The binder covered a surface of helices, strand residues and connecting loops on a BolA family transcriptional regulator from Pleurocapsales. It was an antibody Fv, made of a heavy chain (HC) and a light chain (LC) variable domain. All structures and changes in binding were computed, not measured.

Target sequence: MISPEQVQTMIQERLSNAEVKVVGDGQHFEAIIISPDFVGKTRVKQHQIVYGALQSELASETIHALSLKTYTPEAWQANGQTV

Starting design: VH: EVQLVESGGGLVQPGGSLRLSCAASGFTLSDYIMNWVRQAPGKGLEWVGEIISYDKGFTTHYAESVKGRFTISRDDSKNSLYLQMNSLKTEDTAVYYCARQPMDYDDYGDEDEKSFPWGQGTTVTVSS VL: DIVMTQTPLSLSVTPGQPASISCKSSQSLLTSDGKTSLNWVLQKPGQSPQRLIYEASNRDSGVPDRFSGSGSGTDFTLKISRVEAEDVGVYYCMQTAFGLTFGQGTKLEIK

A model of the two together, with the target as the first chain:
Amino acid sequence: MISPEQVQTMIQERLSNAEVKVVGDGQHFEAIIISPDFVGKTRVKQHQIVYGALQSELASETIHALSLKTYTPEAWQANGQTV
Amino acid sequence: EVQLVESGGGLVQPGGSLRLSCAASGFTLSDYIMNWVRQAPGKGLEWVGEIISYDKGFTTHYAESVKGRFTISRDDSKNSLYLQMNSLKTEDTAVYYCARQPMDYDDYGDEDEKSFPWGQGTTVTVSS
Amino acid sequence: DIVMTQTPLSLSVTPGQPASISCKSSQSLLTSDGKTSLNWVLQKPGQSPQRLIYEASNRDSGVPDRFSGSGSGTDFTLKISRVEAEDVGVYYCMQTAFGLTFGQGTKLEIK
């Protein structure tokens, strides 16, 4: 069973410019990901970048379910939210 | 032809559960952002939640008023969207619509891909 | 959360006269792809909603040219140059950048 901290580390290592927070119960995870690499991309394309980085873990069911909230740094600051 | 048909509405007591369905035809449901939107009697439109599908996953988001009680899912073999509603409250009384939102592609080729079709709605009444 | 504020909430118009509806968002609707995620939706009496305008100013197919959308950032306007009887219903602004959020609606009536 994989921990939210392990999922967070995987995303952080593969998306090196990103700030990442993952919560979950080992089966279902929610990730907040803030990255300058999302600039100029739609929300759908941002999600595709994250899922693409985790393709093998999703395919092997190491990560069973992962919901994403993705932001550029500017969008994150504009919403007044914190990681 | 693109169609969205909601079903599964009805009368339910507070604290009960109900599952709504949205049958999609004329397009592949997983190629779009799918939304549930509701409208209480005499009130405006209120977003319930969304599901966005990918080859190897999906993401869901919910309005705060339903988070933890409602779950959006899909069945690709039936090209259908679902809304599981648990712990229903009287304020959940509404007509529930499913709606198809285009993915944000730069080069939409035709009007159907850009369009934002809505179903006819299904009525949920939560009352003692 | 994005808050969408419409004014007026009710509008009674003599046929052939113009109408104008304002929508303000609590944050910019300019998305990172350079597009504006503001839409206008009409719900005619007894019908499902239907989108009229997308990306602030683009008319959907079949929408008459008397409807025009304008604005950017946080301030948007829908104008009907000459109101007709078929235009009655409730108009909503709707953002699509972060889920869907609707304004309160503007009921348009013929007087």

Binder residues carry the prefix HC or LC, all others belong to the target, and numbering runs sequentially along each chain.

In the starting model, CDR-H2 supplied much of the interface. HC E50 formed a salt bridge with target R43, HC Y54 lay against H47 and Y51, and HC K56, HC F58 and HC T59 added contacts nearby. HC I33 and HC M103 rested on V44, HC D106 paired with K45, and LC S32 shared a backbone hydrogen bond with G40. Each candidate was made from the best design so far and compared with it.

Owing to the first substitution, HC T59→D, the complex was predicted to weaken. This CDR-H2 threonine had rested on target H47 and hydrogen-bonded to the backbone of L68. The candidate had no reliable pose, so its contacts were unknown. A charged aspartate side chain cannot donate a hydrogen bond and is costly to bury, which may have made it a poor fit.

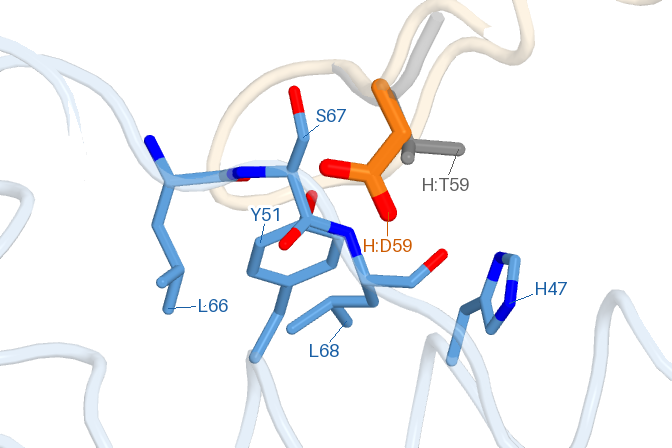
HC T59→D overlaid on the earlier pose near target H47, Y51 and L68, with the old side chain gray, the new one orange and target residues blue. Here and below, any dashes link polar atoms that lie close in one sampled model; the text follows the consensus of the predictions, so the two can differ.

The binder bearing HC D104→E and LC D33→N was predicted to engage the target less tightly than the start. HC D104, in CDR-H3, had only grazed K45, and LC D33, in CDR-L1, had made no lasting contact. The candidate could not be placed with confidence. Removing a negative charge near a basic surface may have mattered, but the old contacts explained little.

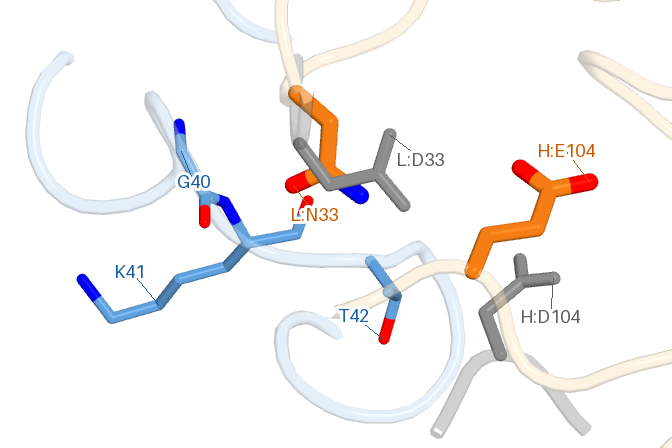
HC D104→E and LC D33→N, with target G40, K41 and T42.

Between the start and a candidate with HC K56→L and LC F98→H, the better predicted binder was the start. The CDR-H2 lysine had leaned on target L58, while the CDR-L3 phenylalanine had brushed R43. One substitution removed a charge and the other introduced a smaller, more polar ring. With no dependable pose, neither could be singled out.

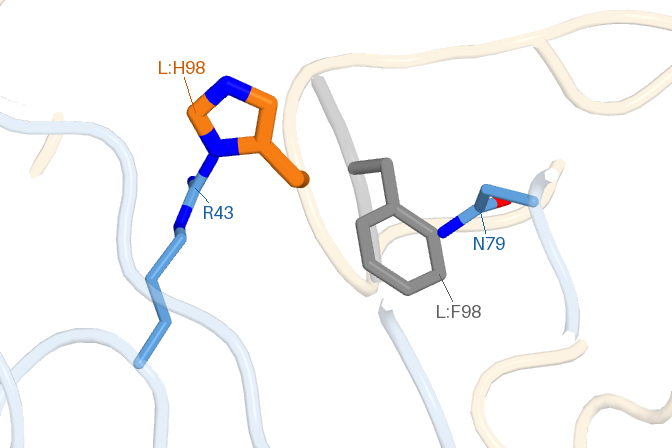
LC F98→H overlaid on the earlier pose, with target R43 and N79.

HC I52→Q with HC F58→P, both in CDR-H2, probably made a worse binder, by the prediction. HC I52 had lightly touched R43, V44 and H47, and the backbone of HC F58 had hydrogen-bonded to Y51. Proline lacks an amide hydrogen and restricts the backbone, so it may have distorted the loop, although no trustworthy pose was available to show this.

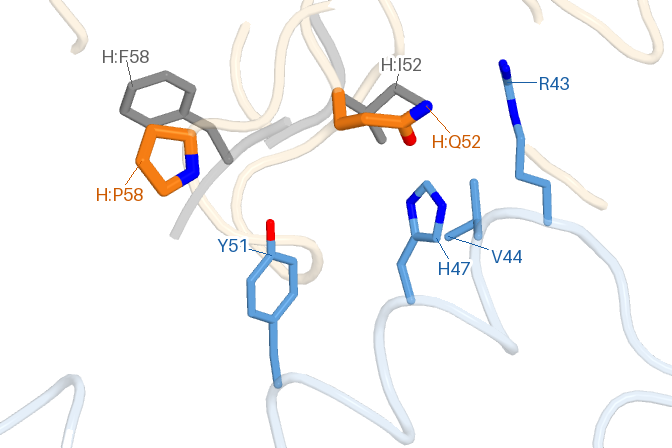
HC I52→Q and HC F58→P overlaid on the earlier pose, with target R43, V44, H47 and Y51.

With LC T31→D in CDR-L1, the modelled complex strengthened greatly. The threonine had made no steady contact, whereas the aspartate formed a salt bridge with target K45. Its neighbours joined in: LC S32 gained a hydrogen bond to K41, and LC D33 also paired with K45. The added carboxylate plausibly settled the whole loop against these lysines. This substitution was carried forward.

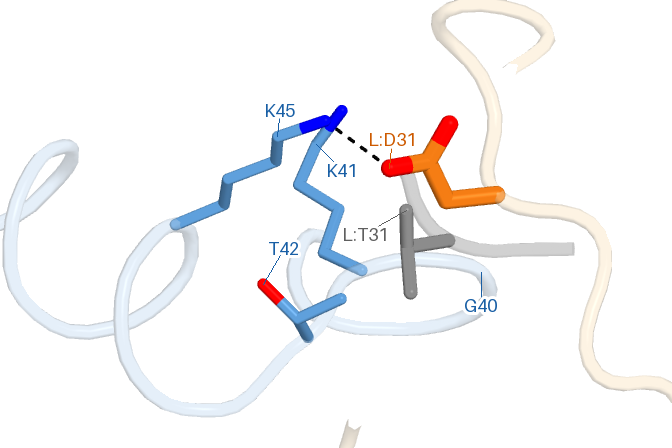
LC T31→D with target G40, K41, T42 and K45, the earlier binder overlaid on the candidate's pose.

The binder bearing LC D33→N was expected to hold the target far less tightly than the best design so far. Here LC D33 had been salt-bridged to K45, and the candidate yielded no reliable pose. Asparagine keeps roughly the shape of aspartate while dropping its charge, so the comparison suggested that the charge was what counted.

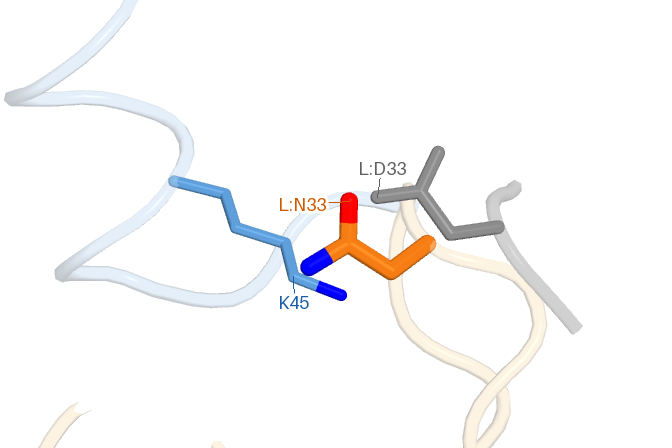
LC D33→N overlaid on the earlier pose, with target K45.

Set against a candidate with LC A97→H and LC G99→Q in CDR-L3, the best design so far was much the better predicted binder. LC A97 had sat against T42 and shared a backbone hydrogen bond with R43, which LC G99 just reached. The candidate adopted a different pose, with the histidine on E30 and the glutamine touching A65 and bonding to the H64 backbone. Probably the original arrangement lacked room for one or both larger side chains.

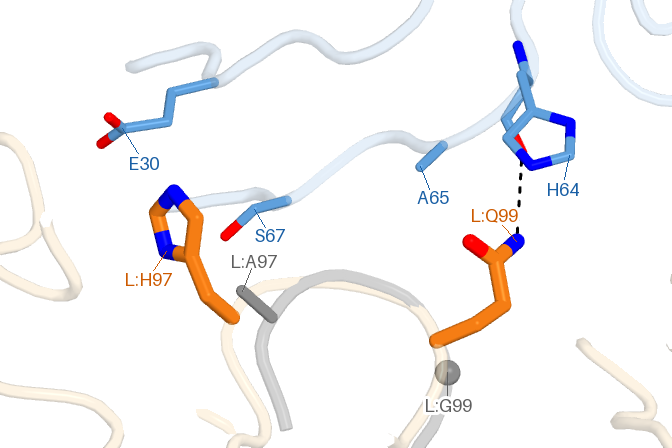
LC A97→H and LC G99→Q with target E30, H64, A65 and S67, the earlier binder overlaid on the candidate's pose.

For HC K56→P with HC F58→S, the prediction was a far worse binder. HC K56 had touched target L58, formed a salt bridge with E61 and shared a backbone hydrogen bond with L66. Proline lay against target L58 and H64 but made neither polar link. The serine preserved the backbone bond from HC F58 to S67, yet the pose shifted and HC I52 left V44. The lost lysine interactions were a likely cause, though the serine could have contributed.

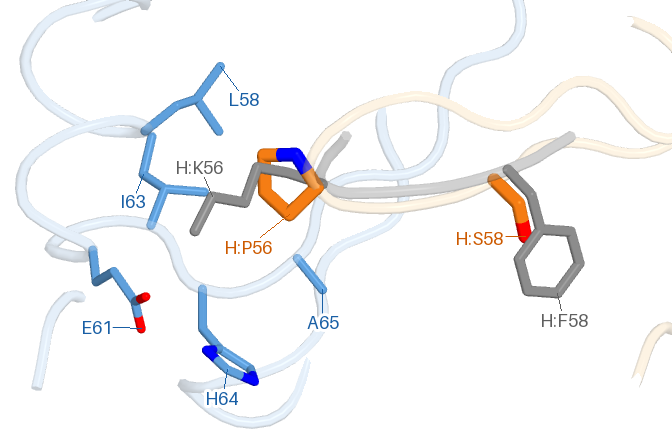
HC K56→P and HC F58→S, with target L58, E61 and H64.

Owing to HC G57→Y and LC F98→G, the computed complex weakened. In CDR-H2, the glycine had scarcely met Y51 and L66, while the tyrosine lay against target Y51, L58 and A65. In CDR-L3, the ring that had covered T42, R43 and Q46 was gone, leaving a faint touch on R43. HC K56 also lost its hold on target L58 and L66, and LC A97 left T42. The new packing apparently failed to repay these losses.

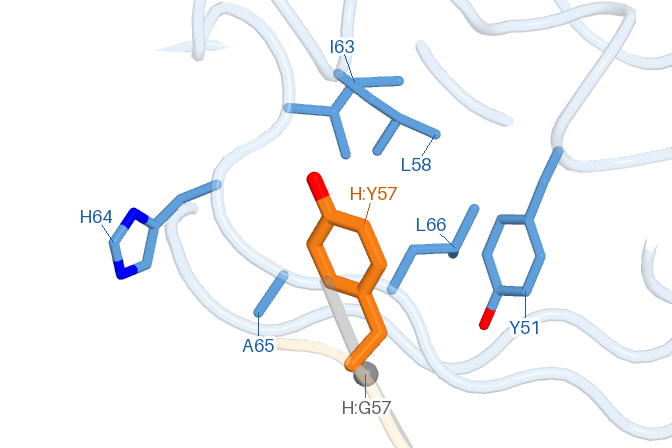
HC G57→Y, with target Y51, L58, A65 and L66.

The binder bearing HC F58→L was predicted to engage the target more tightly than the best design so far. Both residues hydrogen-bonded to S67 through their backbone, so direct contacts did not explain the gain. Elsewhere, LC D33 acquired a salt bridge with K41, and HC I52 lost its packing against V44. The leucine may have subtly changed how the binder sat, and it was kept alongside LC D31.

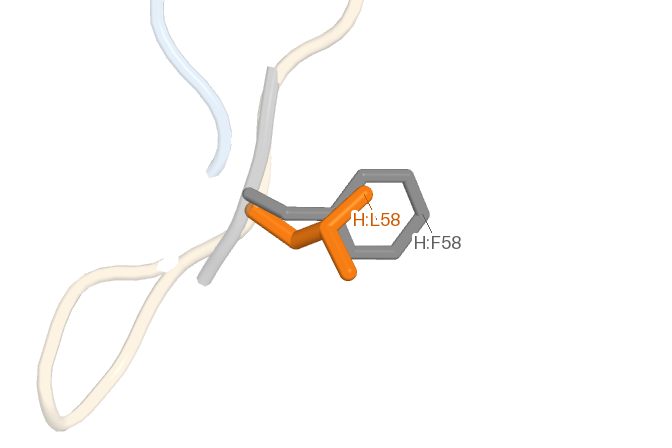
HC F58→L, with no target residue near enough to be drawn.

Of the LC K35→F candidate and the best design so far, neither was the clearly better predicted binder. Lysine and phenylalanine alike only skimmed target K45 from this CDR-L1 position. Such different side chains were presumably interchangeable because the site lay at the rim of the interface. The lysine stayed.

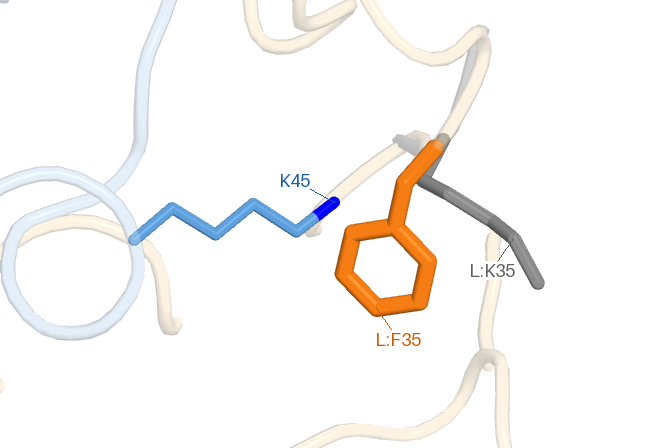
LC K35→F, with target K45.

LC S37→F, also in CDR-L1, was computed to be a roughly neutral change. The ring settled against T42, which the serine had hardly reached, but HC I33 lost contact with V44 and LC D33 lost its bridge to K41. Gains and losses may have cancelled, and the serine was retained.

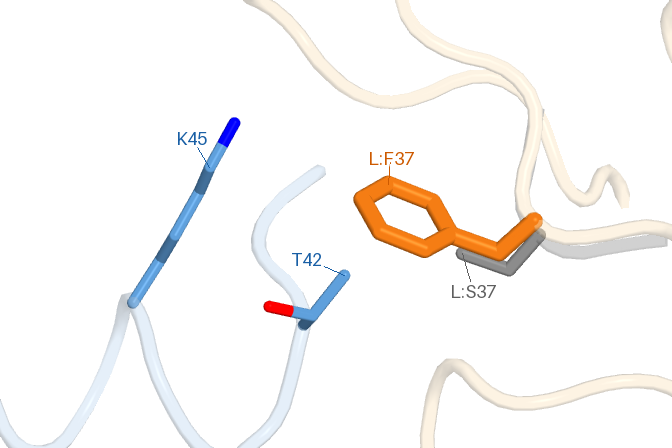
LC S37→F, with target T42 and K45.

With HC G57→S and HC T59→N in CDR-H2, the modelled complex strengthened. Where glycine had made only glancing contact, serine nestled against Y51 and L66 and hydrogen-bonded to the L66 backbone. Asparagine preserved the threonine's contact with H47 and its bond to the L68 backbone, and added a hydrogen bond to Y51. Unlike the aspartate tried earlier, it was neutral and could donate hydrogen bonds, which may explain the contrast.

Around them, HC K56 moved from target L58 to H64, HC H61 met K69, LC F98 gained contact with Q46, and HC Y54 let go of H47. Neither substitution was tested alone, so the credit belonged to the pair, and both were carried forward.

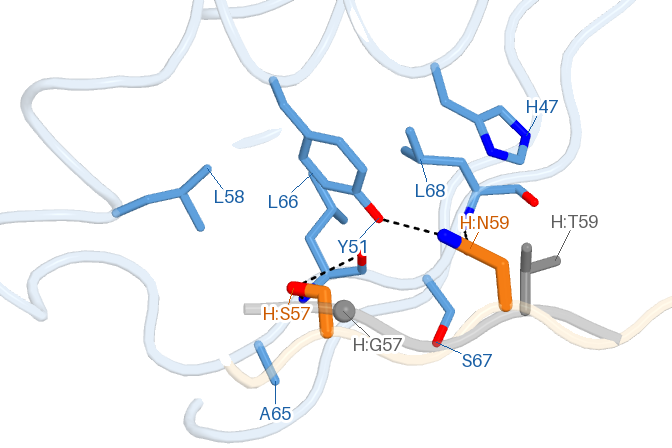
HC G57→S and HC T59→N, with target H47, Y51, L66 and L68.

The binder bearing HC E50→Y and HC S57→I was predicted to engage the target far less tightly than the best design so far. Tyrosine could not reproduce the glutamate's salt bridge with R43, and isoleucine replaced the serine that had fitted against Y51 and bonded to L66 with a bulkier group lacking a hydroxyl. Either loss could have been responsible, and no credible pose emerged.

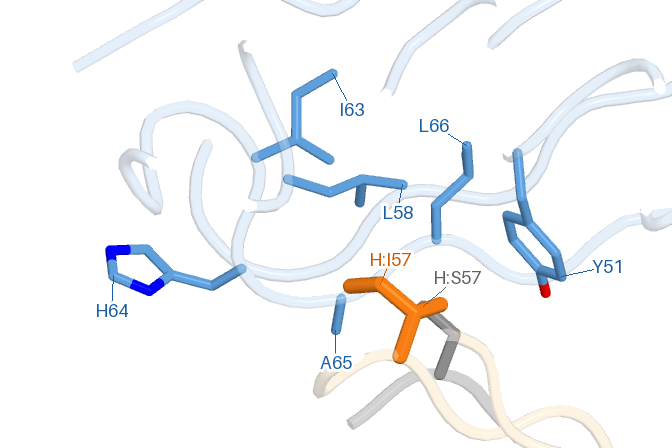
HC S57→I, with target Y51, L58, A65 and L66.

Between the LC G99→Y candidate and the best design so far, the prediction strongly favored the latter. The tyrosine pressed against R43, which the glycine had only brushed. New contacts joined HC N59 to S67, HC H61 to L68 and LC F98 to R43. However, HC K56 left H64, HC L58 lost its bond to S67, and HC N59 left H47. Bulk in CDR-L3 seemed to unseat CDR-H2 on the other chain.

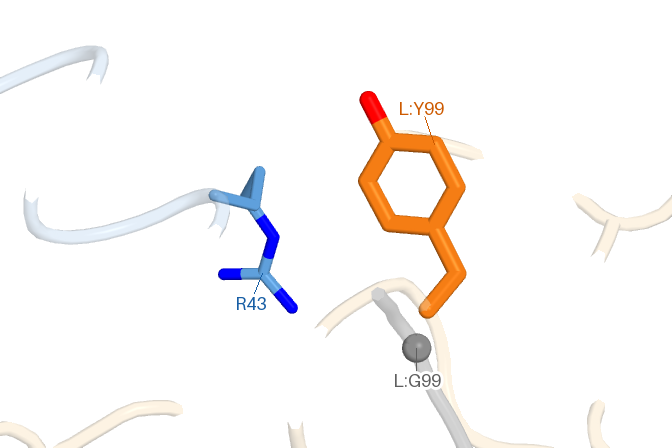
LC G99→Y, with target R43.

For HC I52→G with LC S32→M, the computed outcome was much weaker binding. HC I52 had only grazed R43 and V44, while LC S32 had bonded to K41 and, backbone to backbone, to G40. The candidate's pose was uncertain. Methionine may have disrupted the polar fit of CDR-L1, or glycine may have loosened CDR-H2.

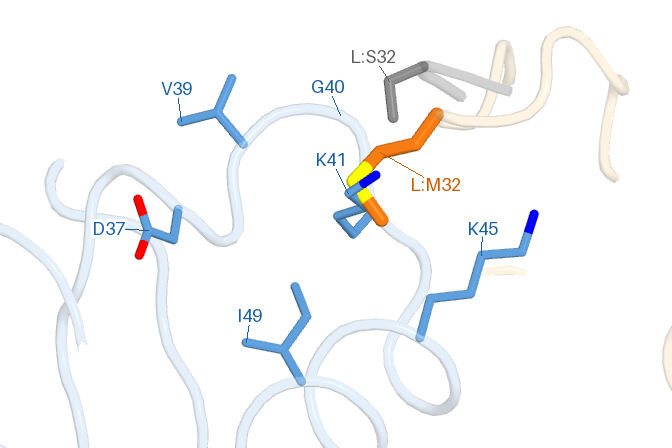
LC S32→M overlaid on the earlier pose, with target G40, K41 and K45.

After HC Y54→F, the modelled complex held about as well as before. The CDR-H2 tyrosine had rested on Y51, and the phenylalanine lay against H47, Q48 and Y51. The hydroxyl thus appeared dispensable in this design, but the broader packing brought no clear benefit, and the tyrosine stayed.

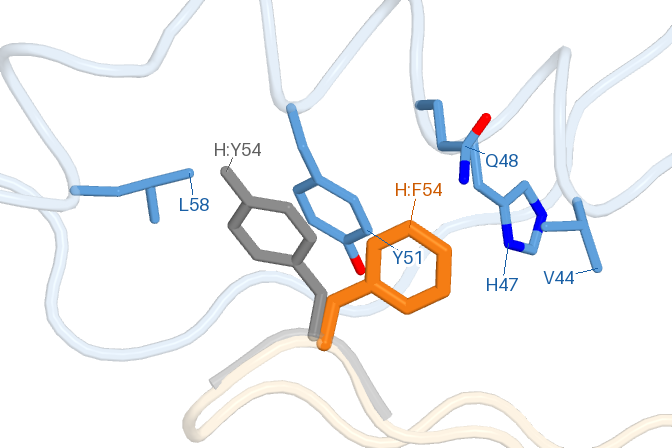
HC Y54→F, with target H47, Q48 and Y51.

The best design overall combined LC T31→D, HC G57→S, HC F58→L and HC T59→N. It was predicted to bind far better than the start, with a confidently modelled interface.

Final design: VH: EVQLVESGGGLVQPGGSLRLSCAASGFTLSDYIMNWVRQAPGKGLEWVGEIISYDKSLNTHYAESVKGRFTISRDDSKNSLYLQMNSLKTEDTAVYYCARQPMDYDDYGDEDEKSFPWGQGTTVTVSS VL: DIVMTQTPLSLSVTPGQPASISCKSSQSLLDSDGKTSLNWVLQKPGQSPQRLIYEASNRDSGVPDRFSGSGSGTDFTLKISRVEAEDVGVYYCMQTAFGLTFGQGTKLEIK

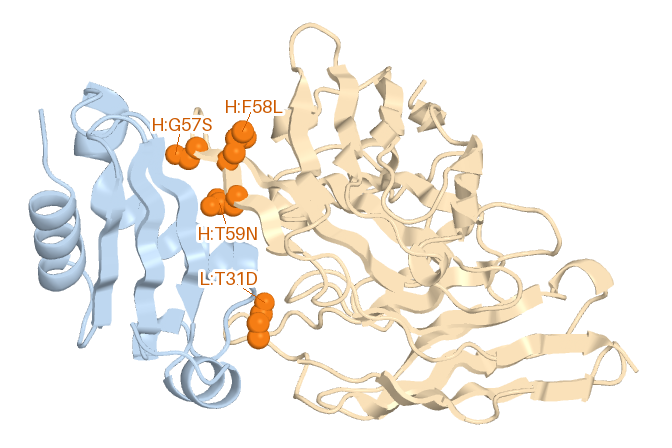
The whole final complex, with the target pale blue, the binder pale orange and the side chains that differ from the start as orange spheres.

Against this target, the predictions favored acidic side chains facing the basic patch. Aspartates at LC 31 and LC 33 paired with K45, and each was supported by a single substitution with a large effect. Beside them, LC S32 bonded to G40 and K41, and HC E50 paired with R43, though these were only changed in combination. Around T42, R43 and Q46, the favored CDR-L3 had an aromatic LC F98 between the small LC A97 and LC G99.

Along H47, Y51 and the strand from L66 to K69, the predictions favored compact, neutral hydrogen-bonding residues, namely serine at HC 57 together with asparagine at HC 59. Leucine was preferred to phenylalanine between them, lysine at HC 56 reached E61, and either tyrosine or phenylalanine served at HC 54.

The clearest things to avoid were a loss of charge at LC 33, bulk at LC 99 and aspartate at HC 59. Paired substitutions also cast doubt on prolines in CDR-H2 and large side chains at HC 57. Extra packing alone did not raise predicted affinity, and the favored design added polar interactions while keeping both chains seated on the target.